A surface built largely of β-strands poses an awkward chemical problem: a binder must satisfy exposed backbone groups and long polar side chains, which water already solvates well, while finding enough nonpolar surface to bury. The target here was large ribosomal subunit protein bL21 from Pseudomonadota, possibly one domain of it, and the binder was an antibody Fv. All structures and binding effects described here were computed, and however plausible, they remain predictions.

Target sequence: MYAVFVTGGKQYRASPGDQLQVEKLPAAEGDSVEFTDVLMIGEGRNLKVGKPKVAGGKVKAKVLAQGRTDKVSVIKFKRRTTYKRMGTHRQSFTLVEITGITGGPKQGDGAAAE

Starting Fv: VH: QVQLQHSGGGLEQPGGSLRISCAASGFTLRQGYVSWVRQAPGKGLQWVSTIEMKTGEKHYADSVRGRFTVSRDTSKNMVYLQMNSLRVEDTALYYCVKQIFNFFFWGQGTLVTVSS VL: DIQMTQSPATLSVSPGETVTLSCRASQSVDSDLAWYRHKAGQAPMILVSGASILQSGAPARFSGSGYGTEFTLTITSLQSEDFAVYYCLQYDTYPLTFGQGTKVEVK

HC and LC mark residues of the antibody's heavy and light chains, and residues without either label belong to the target. Numbering is sequential along each chain rather than following an antibody scheme.

In the starting model, CDR-H1 lay along P16 to Q19 and also reached K62, L64 and E97. CDR-H3 gathered HC I100, F101, F103 and F105 around the target's L95, while CDR-L2 followed the strand from Q66 to T69.

Trial 1 combined HC F101W in CDR-H3 with LC S31D in CDR-L1 and gave a predicted loss. The indole kept the phenylalanine's packing against L20, Q21 and L95 and added Q19, while LC position 31 made no steady contact as either residue. The contacts did not explain the loss, and neither mutation could be singled out.

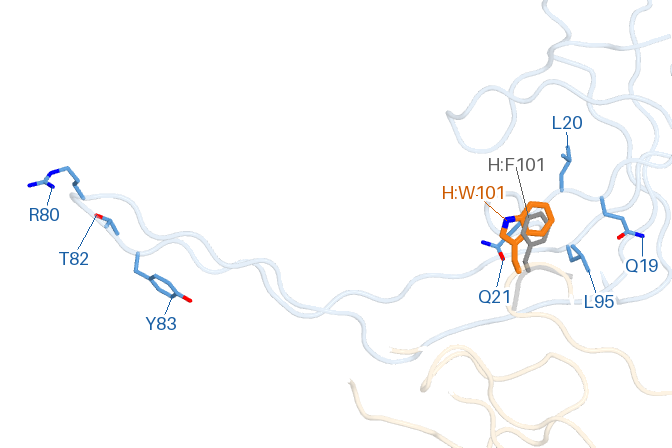
HC F101W beside target Q19, L20, Q21 and L95, with the old side chain in gray, the new one in orange and target residues in blue. These views use one predicted model apiece and draw its polar contacts as dashes; the text counts only contacts that most of the models share.

Trial 2, HC N102D in CDR-H3, left predicted binding about the same. Neither the amide nor the carboxylate engaged the target consistently, which probably explains why the added charge mattered so little. The starting design was retained.

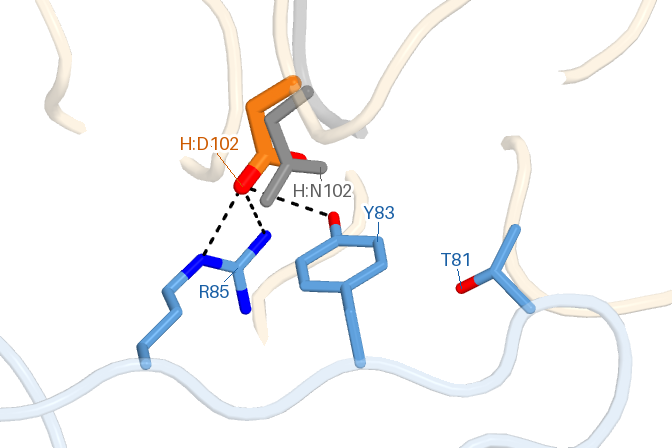
HC N102D with target T81, Y83 and R85.

In trial 3, HC F27H in CDR-H1 ranked level with the start and was not kept. Histidine lay against L64 as phenylalanine had, and HC V2 joined that contact. This spot appeared to accept a smaller, more polar ring.

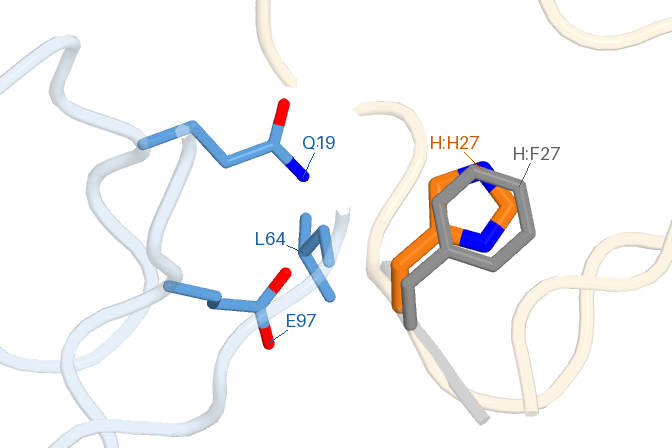
HC F27H with target Q19, L64 and E97.

Trial 4 paired HC Q31M in CDR-H1 with HC K98R in CDR-H3, and the modelled interaction got weaker. Methionine touched D18 and Q19 but could not reproduce the glutamine's hydrogen bond to the Q19 backbone, whereas arginine preserved the lysine's bond to Q19. HC T28 stopped packing against E97, and CDR-L2 picked up contacts with T69 and K71. The missing backbone bond was a plausible cause, though it was not isolated.

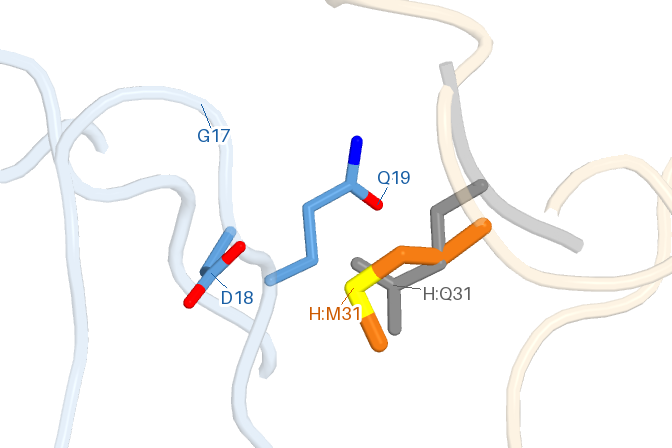
HC Q31M with target G17, D18 and Q19.

Trial 5, HC R30S in CDR-H1 together with HC K98S, produced no appreciable predicted change. Serine at HC 30 hydrogen-bonded to the G17 backbone, replacing the arginine's bond to the P16 backbone and its packing on G17. Serine at HC 98 no longer reached Q19. Elsewhere, HC V2 met L64 and HC T28 lost its packing against E97. Both long basic side chains seemed dispensable in this setting, but the pair was not adopted.

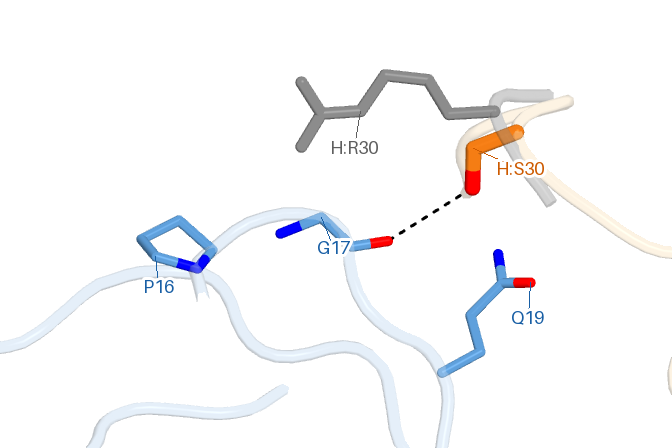
HC R30S with target P16, G17 and Q19.

The calculation was likewise indifferent to trial 6, LC S56N in CDR-L2. Asparagine kept the hydrogen bonds to E29 and the Q66 backbone, and its packing moved from Q66 to A65. The bond between HC K98 and Q19 disappeared. Either small polar residue seemed able to serve here, and serine stayed.

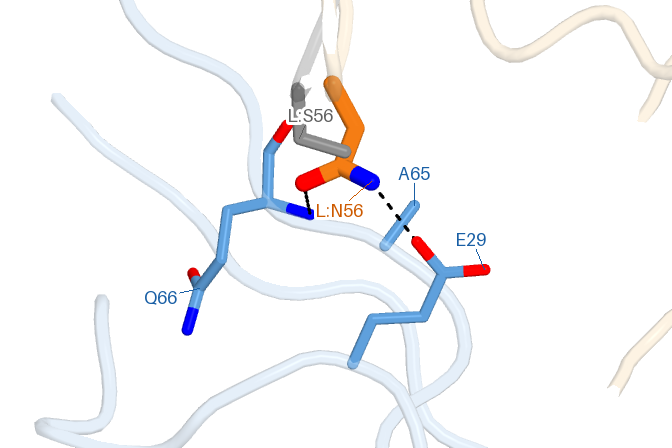
LC S56N with target E29, A65 and Q66.

With HC F103Y in CDR-H3, trial 7 ranked about the same as the start and was set aside. Tyrosine added a hydrogen bond to Q21 and still lay against Q21, A65 and L95, but gave up Q66 and G67. The new bond may simply have offset the lost packing.

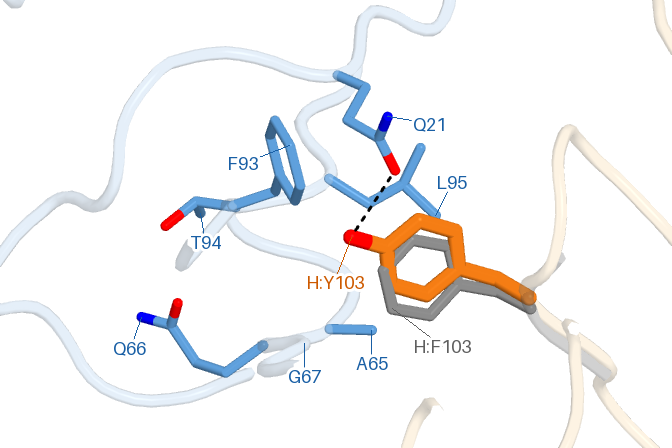
HC F103Y with target Q21, A65, Q66, G67 and L95.

Trial 8 introduced LC L54R in CDR-L2 and LC Y91D in CDR-L3, with neither a predicted gain nor a loss. The leucine's main-chain hydrogen bond to R68 gave way to a close approach of two positive charges, although LC I53 began packing against R68. LC position 91 had no steady contact before or after. The contacts did not clearly show why this unpromising exchange was tolerated, and it was not kept.

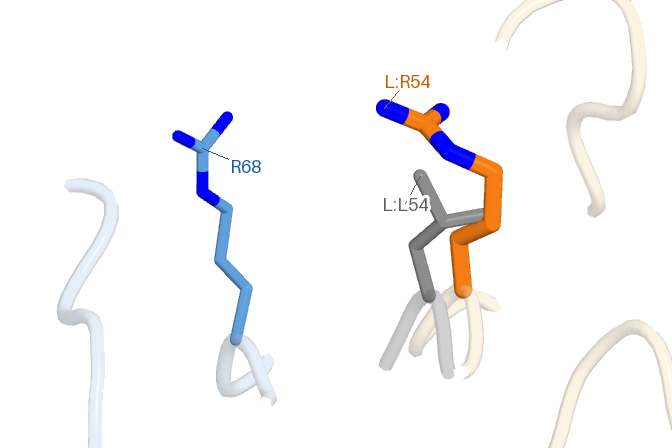
LC L54R with target R68.

Trial 9, HC I100V in CDR-H3 plus LC D30N in CDR-L1, was predicted to improve binding. Valine, shorter by one carbon, stayed on L95 but withdrew from Q19, and the neutral asparagine gave up the aspartate's salt bridge to K76. Since both positions lost contacts, these offered no direct explanation. Perhaps the smaller side chain let the loop settle better, but credit belonged to the pair, and both mutations entered the best design so far.

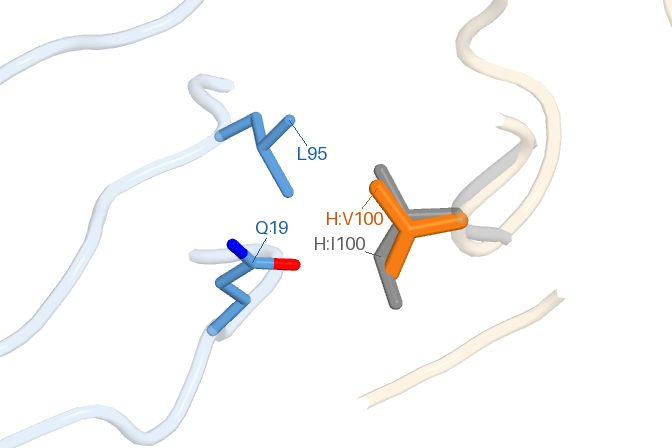
HC I100V with target Q19 and L95.

In trial 10, HC F105V in CDR-H3 was disfavored by the calculation. The phenyl ring had rested on A65 and L95, whereas valine made no steady contact. Hydrogen bonds from HC T28 to the G17 backbone and from HC K98 to Q19 also vanished. The large side chain probably both covered the nonpolar patch and helped seat the neighboring residues.

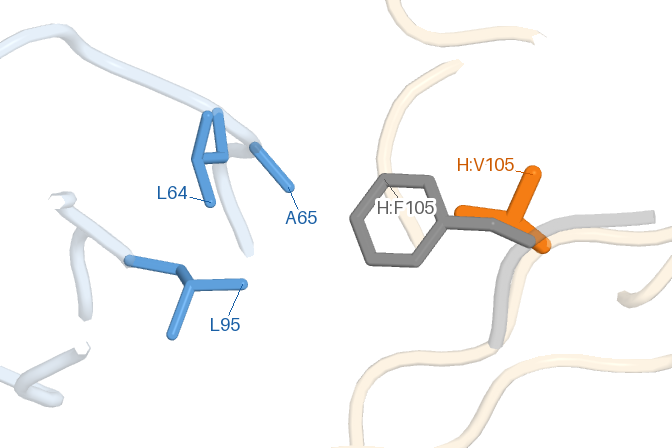
HC F105V with target L64, A65 and L95.

Trial 11 joined HC G26E in CDR-H1 to HC F103M and ranked lower than the best design so far. Glutamate kept the backbone hydrogen bond to K62 and added a salt bridge with it. Methionine held on to F93 and L95 but left Q21, A65, Q66 and G67. LC S56 also lost a bond to the Q66 backbone, while LC I53 gained contact with T69. Losing the ring's broad footprint may have outweighed the ion pair, although the two effects were not separated.

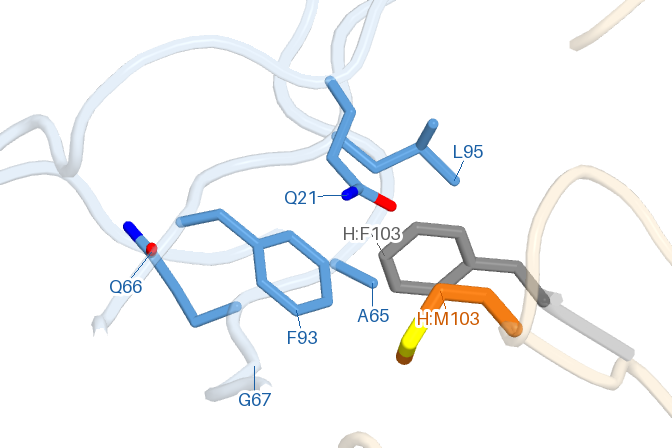
HC F103M with target Q21, A65, Q66, G67, F93 and L95.

Trial 12, HC R30F, left the modelled interaction essentially unchanged and was not carried forward. In the best design so far, the arginine bonded to the P16 backbone, lay against G17 and formed a salt bridge with D18, yet phenylalanine only grazed G17. As in trial 5, the arginine's contacts seemed to be worth little, perhaps because water competes well for such groups.

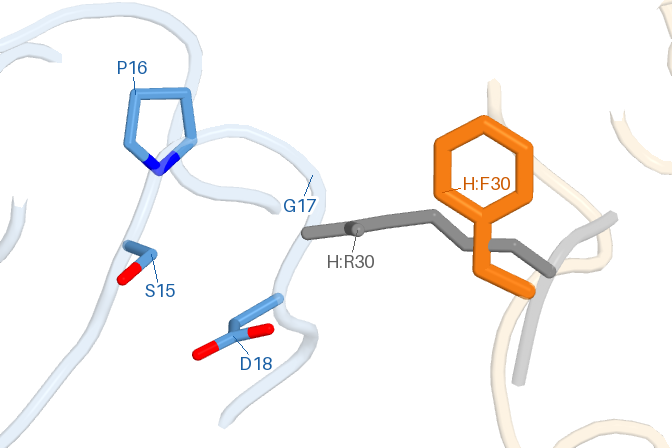
HC R30F with target S15, P16, G17 and D18.

Trial 13 combined HC G26P with HC F105A and gave a large predicted loss. The complex could not be modelled with confidence, so no new contacts could be assigned. Proline restricts the backbone and lacks an amide hydrogen, which might have disturbed the segment bonded to K62. Alanine removed the ring that had covered A65 and L95, echoing trial 10. Either or both could have been responsible.

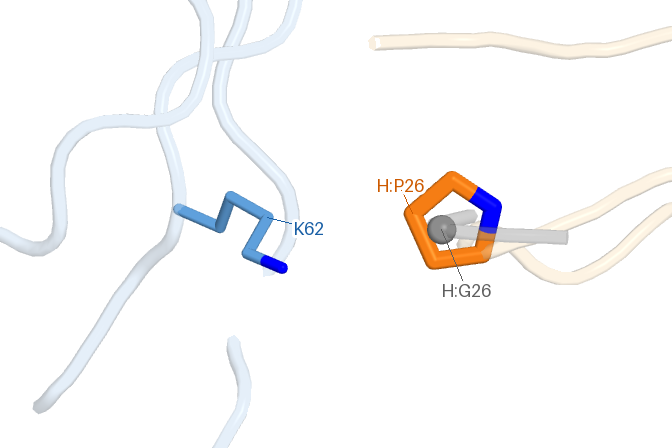
HC G26P with target K62.

Trial 14, HC G26Q with LC S52D in CDR-L2, ranked higher. Glutamine retained the backbone hydrogen bond to K62 and added another through its side chain. The serine had by this stage only brushed R68, T69 and D70, whereas aspartate hydrogen-bonded to T69. Each mutation thus added a polar contact, though their shares of the predicted gain were unknown. Both were carried forward.

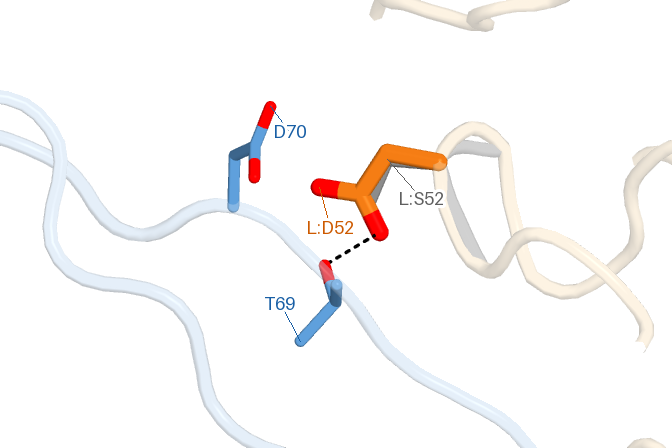
LC S52D with target T69 and D70.

In trial 15, HC R30S and HC Q31K together were predicted to impair binding severely. Serine kept only a faint contact with G17. Lysine took over the salt bridge to D18 but abandoned the glutamine's packing on Q19 and its bond to that residue's backbone. The hydrogen bonds from HC T28 to G17 and HC K98 to Q19 were lost too, despite new packing of HC F105 on L64 and A65. Because replacing HC R30 had been tolerated earlier, suspicion fell on HC 31, consistent with trial 4, though that position was never changed alone.

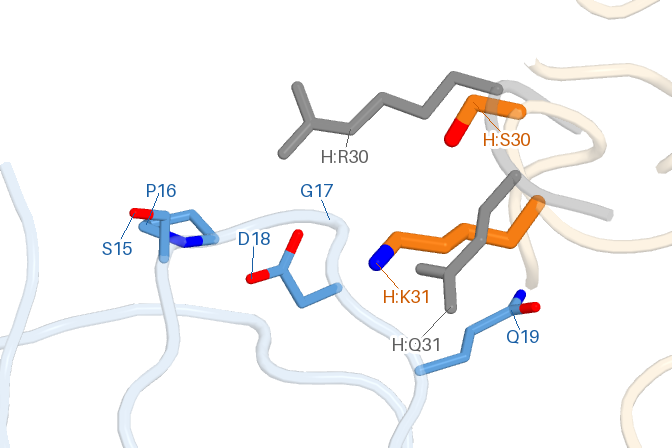
HC Q31K and HC R30S with target P16, G17, D18 and Q19.

Trial 16, LC L54W, gave a predicted gain and was kept. Tryptophan preserved the main-chain hydrogen bond to R68 and also packed against that residue. An electron-rich indole is a good partner for arginine's aliphatic stem and cationic end, which may explain why it helped where the like-charged arginine of trial 8 had not.

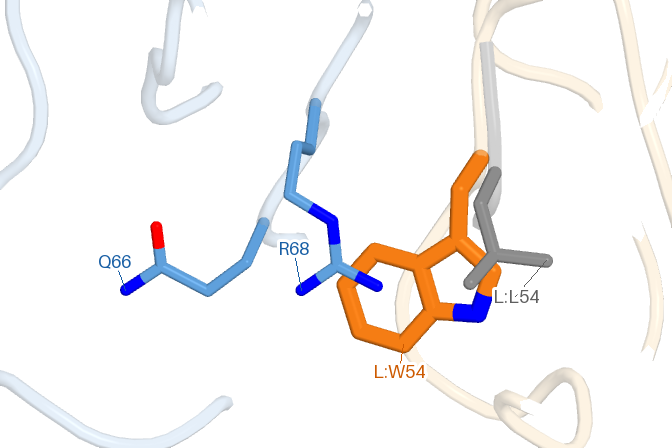
LC L54W with target Q66 and R68.

The best design overall carried HC G26Q and I100V and LC D30N, S52D and L54W. It ranked far higher than the start, and its interface was predicted with confidence.

Final Fv: VH: QVQLQHSGGGLEQPGGSLRISCAASQFTLRQGYVSWVRQAPGKGLQWVSTIEMKTGEKHYADSVRGRFTVSRDTSKNMVYLQMNSLRVEDTALYYCVKQVFNFFFWGQGTLVTVSS VL: DIQMTQSPATLSVSPGETVTLSCRASQSVNSDLAWYRHKAGQAPMILVSGADIWQSGAPARFSGSGYGTEFTLTITSLQSEDFAVYYCLQYDTYPLTFGQGTKVEVK

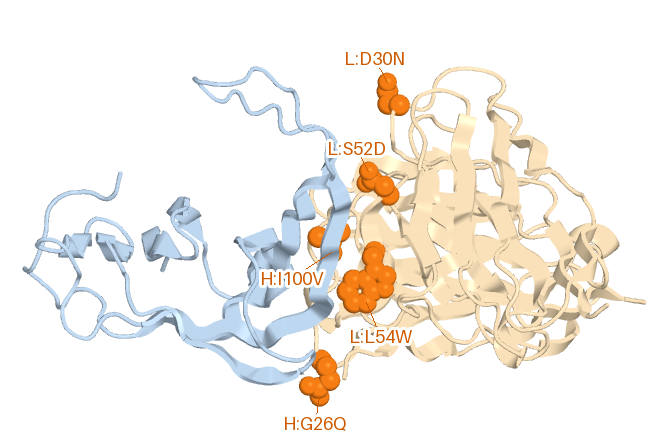
The whole final complex, with the target in pale blue, the binder in pale orange and side chains that differ from the start as orange spheres.

For this target, the predictions favor a nonpolar center flanked by hydrogen bonds to the strands. Around L95, they favor phenylalanine at HC 101 and 105 and an aromatic ring at HC 103, with a compact valine sufficient at HC 100. On one flank, they favor glutamine at HC 31 for the Q19 backbone, alongside HC T28, which bonded to G17, Q19 and E97 in the final model but was never varied. On the other, they favor tryptophan at LC 54 against R68 and a small polar residue at LC 56 for E29 and Q66. Glutamine at HC 26 for K62 and aspartate at LC 52 for T69 were favored as a pair, while HC 27, 30 and 102 were tolerant.

The predictions argue against shrinking HC F105 and, less directly, against replacing HC Q31, removing the ring at HC 103 or placing proline at HC 26. They also give little reason to chase salt bridges: designs that formed new ones to K62 or D18 ranked lower, while the design that gave up the one to K76 ranked higher.